A proline, the second of two in a row, lay in a loop of the target beside a tyrosine, forming a nonpolar patch with charged side chains around it. The target was a bacterial SCP orthologue domain-containing protein from Actinomycetota, possibly a single domain of it, and the binder was a 66-residue helical minibinder. All structures and binding outcomes here came from prediction, and none was measured experimentally.

Target: MARRRIKQPDGAAAIAAVRASGLDSADEETLATASRYLLEELAERAPGNSVEVRVPPYGATQCIEGPRHTRGTPPNTVEMNPDTWFALATGELSWSQALAEAKVLASGTRADLSEVLPLF

Starting binder: SELRRLIRAIQPFMLRKYEGNRERFYREVIRQFREEGEFDDLSDEELREILEEYWRRYEENYSYVR

Predicted structure:
Amino acid sequence: MARRRIKQPDGAAAIAAVRASGLDSADEETLATASRYLLEELAERAPGNSVEVRVPPYGATQCIEGPRHTRGTPPNTVEMNPDTWFALATGELSWSQALAEAKVLASGTRADLSEVLPLF
Amino acid sequence: SELRRLIRAIQPFMLRKYEGNRERFYREVIRQFREEGEFDDLSDEELREILEEYWRRYEENYSYVR
């Protein structure tokens, strides 16, 4: 079960503020709050432990139902910076475009967020 | 801010490549920035200070989500 640490009004306000300013002008702490809230939303909508999504330096979560990784094999991971995460989660950037532009590092055969994005 | 600017410049494979080796991460990221012409306005020492703050947040927030 996904943990919710950021309350909906705070998360919604952070997302709205980043949208209003644009990513180029986004306040660092506002983007951090939006990034974490969106990770919590992902984990709630697609609960599971088969894929780890990392958005350094702000946070990470696990999502998507599926088999556990085998011993000694790296887990399915998706890694991106916060600007890319915000754009994917809000629909400004598609998953396929993010991969084509090398904005996302996806490792593992199940490291695919295309069916769970965008979130908003 | 200079931290925000750095966060935008760091690509995901940079962290993965040097996972578990903070000092190598600092050196190699600064080297790549110099090769690309990024952050010419900052000294190596200034960049290192910002990278240390980045790494502190990364460690704190990685624990937070899990």

At the start, binder I7, Y54, R57 and Y58 gathered around that proline, target P57. Binder R4 and R8 paired with target D83, while binder P12 and R16 lay against target L105. All substitutions below were made in the binder.

Q11→D/R57→I outperformed the starting design in silico and was kept. R57, in helix 4, had formed salt bridges with target E28 and E29. Isoleucine gave these up, stayed on target P57 and added target Y58, plausibly a better match for that nonpolar patch. Loop position 11 lost only a faint contact with target A102, though its share of the gain was not isolated.

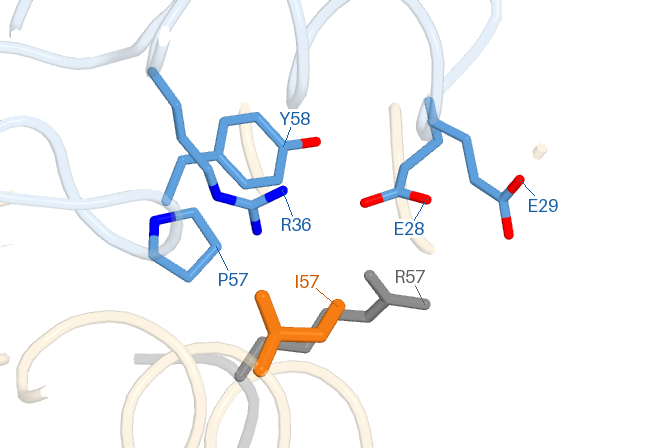
R57→I near target E28, E29, P57 and Y58, with the old side chain gray, the new one orange and target residues blue. Each close-up shows one of several predicted models, with close polar atoms joined by dashes; the text counts only contacts that most of the models share.

R16→E ranked far lower than the best design so far and was dropped. In helix 2, the arginine had packed against target R54 and E79, forming a salt bridge with E79 despite the like charge of R54. Glutamate reversed this, pairing with R54 and facing E79. The two arrangements were evidently unequal, perhaps because the shorter side chain also lost the packing.

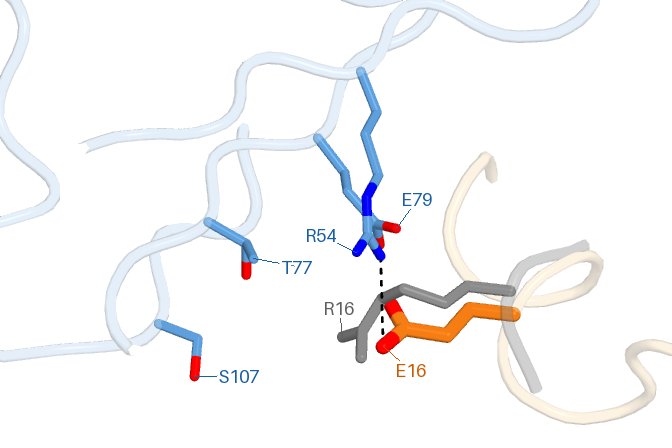
R16→E with target R54, T77 and E79.

L3→A/Y62→N was computed to be strongly unfavorable and was discarded. L3, in helix 1, had rested on target E28, and Y62, in helix 4, had covered target R54, P56, P57, G59 and A60. Neither smaller replacement held a steady contact. Lost packing was a likely cause, but it could not be assigned to one position.

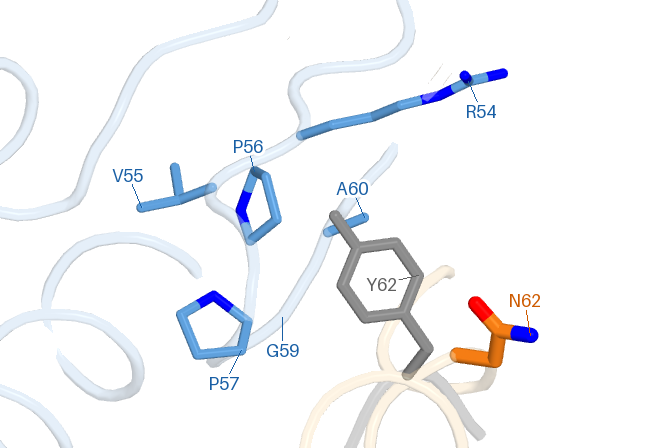
Y62→N with target R54, P56, P57, G59 and A60.

Y62→V/Y64→D ranked about level with the best design so far, which stayed in place. Valine preserved the contacts of Y62 except that with target A60, while aspartate lost the packing of Y64 on target R5. Both rings appeared dispensable in this background, although opposing effects could have cancelled.

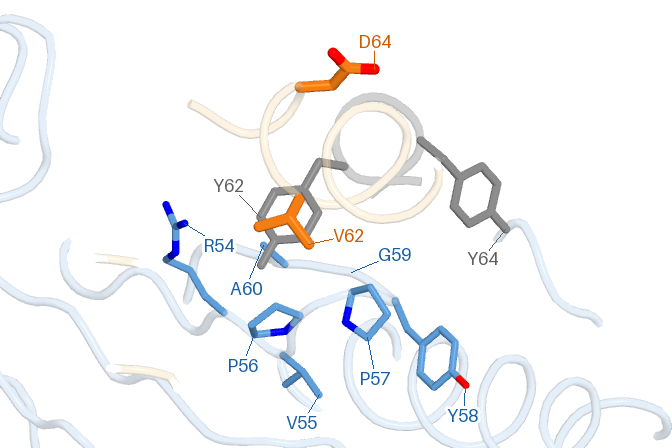
Y62→V/Y64→D with target R54, P56, P57 and A60.

F13→S/V65→F was predicted to stabilize the complex and became the best design so far. At the end of helix 4, V65 had reached only target A60, whereas phenylalanine spread over target Y58, G59 and A60. Serine, in helix 2, largely gave up the contact of F13 with target L105, and binder P12 gained contacts with L105 and E79. A broad ring lying over small residues offered a plausible explanation, though neither substitution was tried alone.

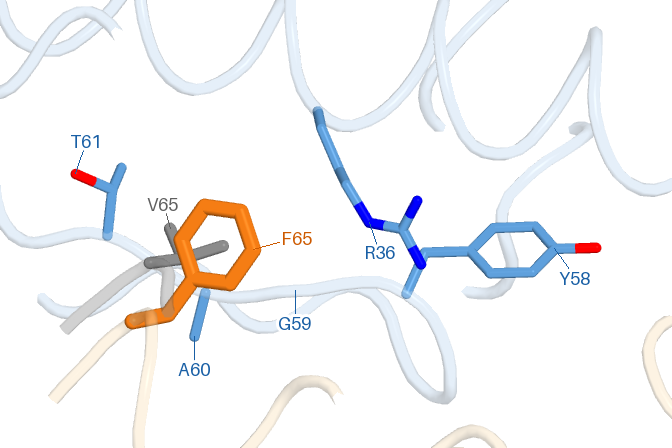
V65→F with target Y58, G59 and A60.

R16→S/E19→D underperformed in silico and was set aside. Serine hydrogen-bonded to target E79 but supplied neither the salt bridge nor the packing of arginine. In the following loop, aspartate lost the marginal contact of E19 with target R54. A short neutral side chain seemed an incomplete replacement at position 16.

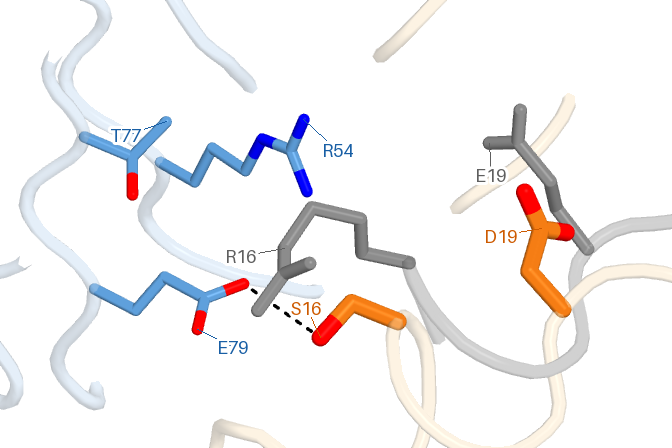
R16→S/E19→D with target R54, T77 and E79.

R16→G/Y58→Q was predicted to destabilize the complex severely and was not kept. Glycine, which also tends to weaken helices, hardly reached target E79. Glutamine in helix 4 packed on target P57, which binder Y58 had only grazed. The binder shifted, and its P12 moved from target P56, E79 and M80 to K103 and V104. Losing the arginine may have released this edge of the interface.

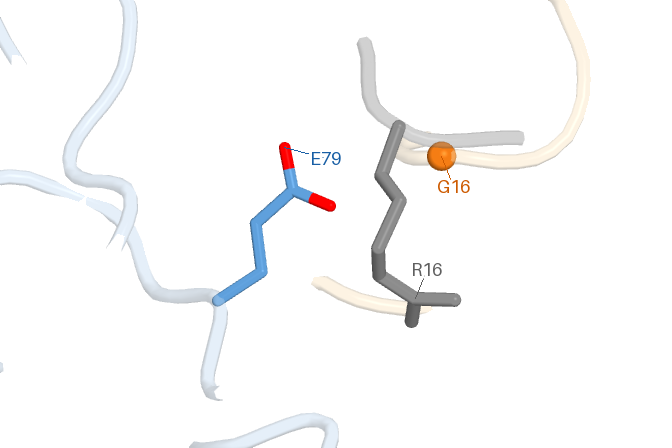
R16→G with target E79, the old binder overlaid on the new pose.

I7→M/L15→Y ranked much lower and was abandoned. I7, in helix 1, had bridged target P57 and P82, and methionine exchanged P82 for target Y58. In helix 2, tyrosine failed to keep the contact of L15 with target P56. Both replacements were largely hydrophobic, suggesting that shape mattered against these prolines.

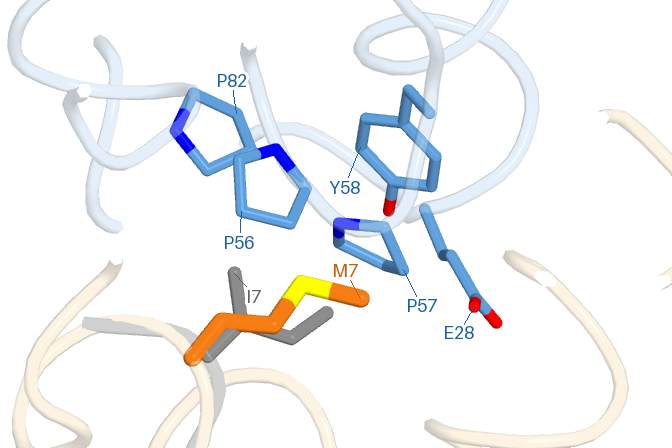
I7→M with target P56, P57, Y58 and P82.

I7→Y/E19→A was also computed to be highly unfavorable, leaving the best design so far unchanged. Tyrosine kept target P57 and P82, added Y58 and N81, and hydrogen-bonded to D83, while alanine lost a weak contact with target R54. However, the binder moved, and its R8 lost a backbone hydrogen bond to target N81 and packing on D83. The ring may have been too bulky to let helix 1 sit as before.

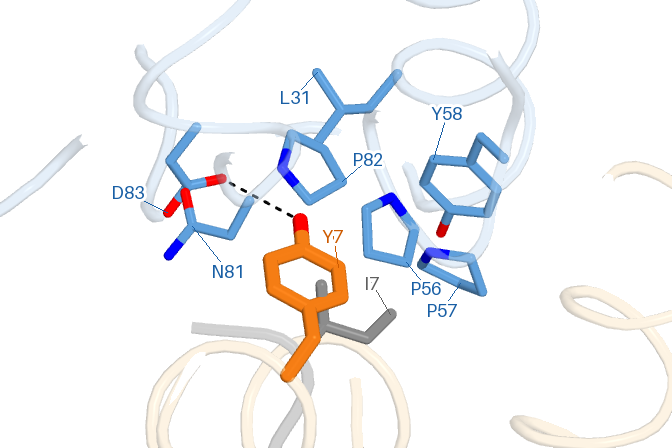
I7→Y with target P57, Y58, N81, P82 and D83.

L3→R/F65→L underperformed by a wide margin in silico and was dropped. Arginine turned a slight contact with target E28 into a salt bridge. Leucine retained only target A60, uncovering Y58 and G59 much as the original valine had. This supported a role for the ring at 65, although a cost from the arginine could not be excluded.

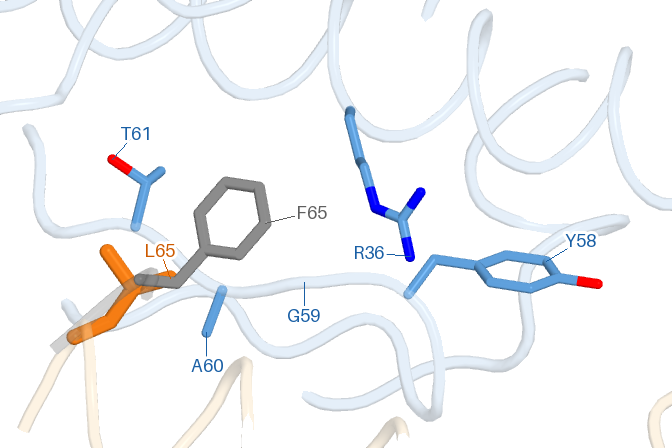
F65→L with target Y58, G59 and A60.

Y62→V, alone this time, ranked higher and was carried forward. In this background, neither tyrosine nor valine touched the target steadily, and binder N61 lost a hydrogen bond to target R36. The contacts did not explain the improvement.

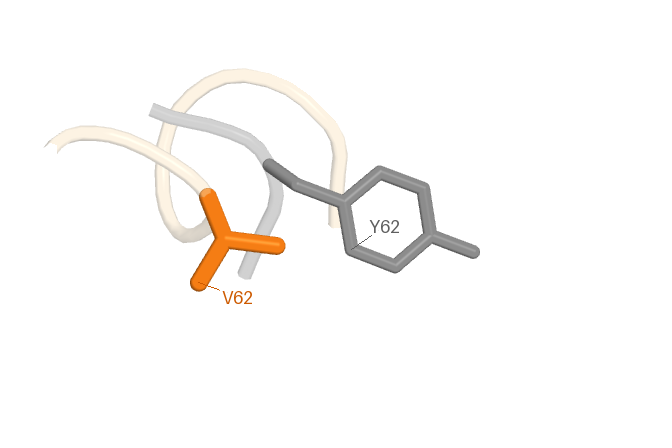
Y62→V, with no target residue near enough to draw.

I57→Q was computed to be unfavorable, and isoleucine stayed. It had packed on target E28, P57 and Y58, whereas glutamine kept only P57. The binder shifted, losing the backbone hydrogen bond from its R8 to target N81 and the contacts of its P12 with target P56 and L105. This single substitution suggested that the patch preferred a nonpolar side chain, in keeping with the earlier replacement of arginine.

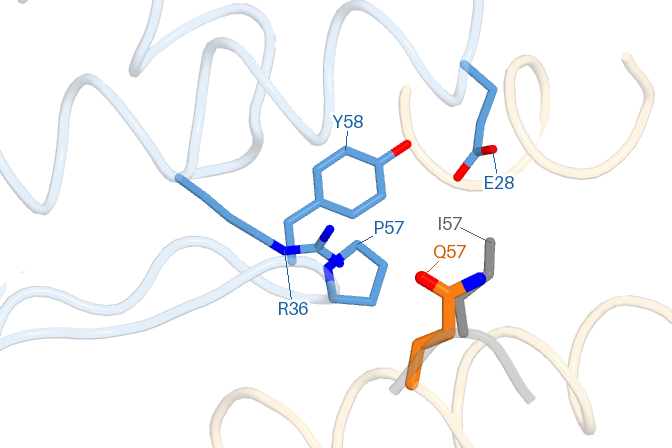
I57→Q with target E28, P57 and Y58.

With Y64→P, the mutant ranked far lower and was discarded. Y64 had packed on target R5 and R36 and shared a backbone hydrogen bond with target A60. Proline kept none of these, and the binder was displaced. Since aspartate had been tolerated here in an earlier pair, the likelier problem was the backbone, which proline constrains and leaves without an amide hydrogen.

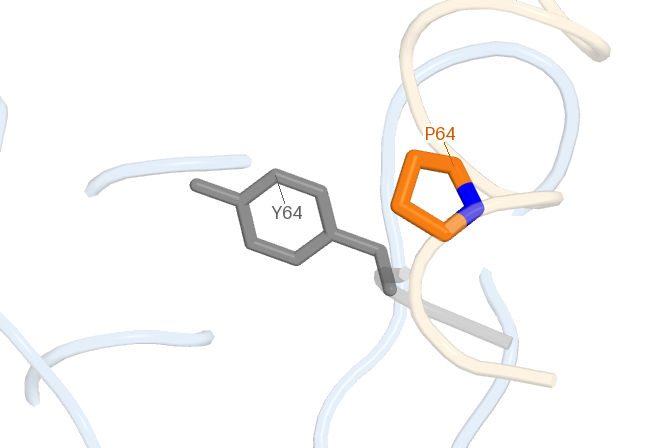
Y64→P, with the old binder overlaid on the new pose and no target residue within drawing range.

Y54→F was predicted to be strongly destabilizing and was not adopted. The helix 4 ring stayed on target P57 and added P56, but elsewhere binder I57 left target E28, N61 left target R36, and Y64 lost its backbone hydrogen bond to target A60. The missing hydroxyl may have helped position the helix, although its own role was not evident from the contacts.

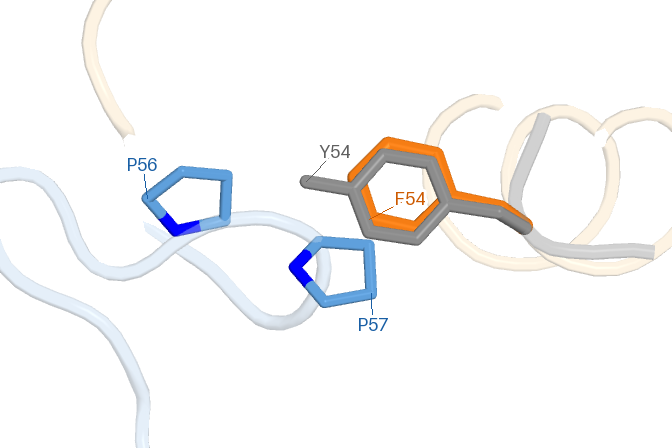
Y54→F with target P56 and P57.

E49→R/I57→Q fell far below the best design so far in the ranking and was dropped. Position 49, in helix 4, had no steady target contact with either charge. Glutamine again kept only target P57, and the binder shifted, pulling its R16 off target R54. The deficit exceeded that of I57→Q alone, hinting at an indirect cost from the charge reversal.

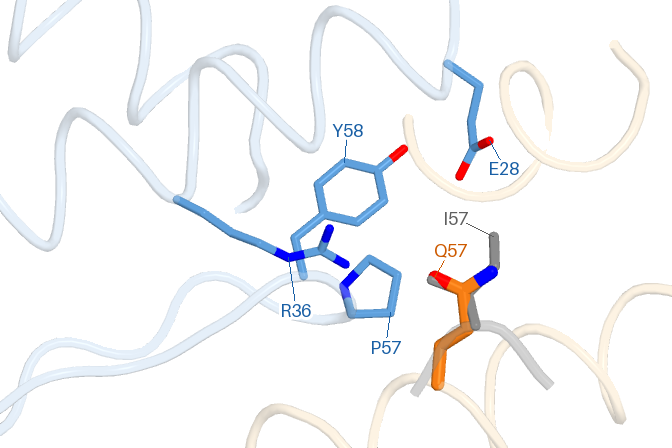
I57→Q with target E28, R36, P57 and Y58.

I7→T/R16→L underperformed heavily in silico and was not retained. Threonine still touched target P57 and P82, though with a smaller, more polar side chain. Leucine packed on target T77 and L105 and made a backbone hydrogen bond to E79, but could not form the salt bridge. The binder moved, and its R4 and R8 lost hydrogen bonds to target A26 and N81. Either substitution could have been responsible.

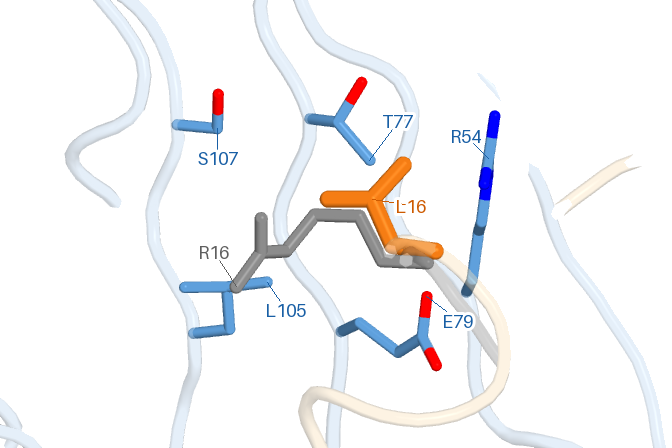
R16→L with target R54, T77, E79 and L105, the old binder overlaid on the new pose.

The best design overall carried Q11→D/F13→S/R57→I/Y62→V/V65→F. It ranked far higher than the start, and its interface was predicted with confidence.

Final binder: SELRRLIRAIDPSMLRKYEGNRERFYREVIRQFREEGEFDDLSDEELREILEEYWRIYEENVSYFR

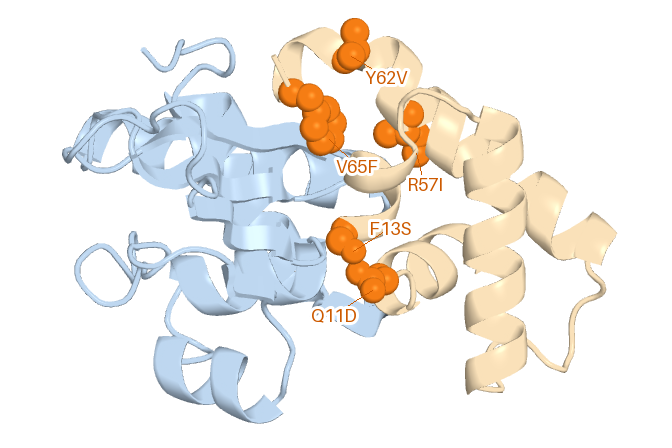
The final complex, with the target pale blue, the binder pale orange and side chains that differ from the start as orange spheres.

The predictions favored a closely fitted nonpolar cover for target P56, P57, Y58 and P82: isoleucine at binder positions 7 and 57, leucine at 15, tyrosine with its hydroxyl at 54, and phenylalanine at 65, reaching to target G59. Around it, they favored arginine at binder 16 for target E79, and valine over tyrosine at 62. Binder R4 and R8 on target D83 and P12 between target P56 and L105 persisted but were never varied, and the support for positions 7, 15 and 65 came only from paired substitutions.

The predictions disfavored glutamine at binder 57, proline at 64, phenylalanine at 54 and an acid at 16, along with every pair that replaced I7 or R16. Extra contacts at one position did not compensate when the binder shifted, and such shifts repeatedly cost the backbone hydrogen bond from binder R8 to target N81 or the packing of binder P12 on target P56.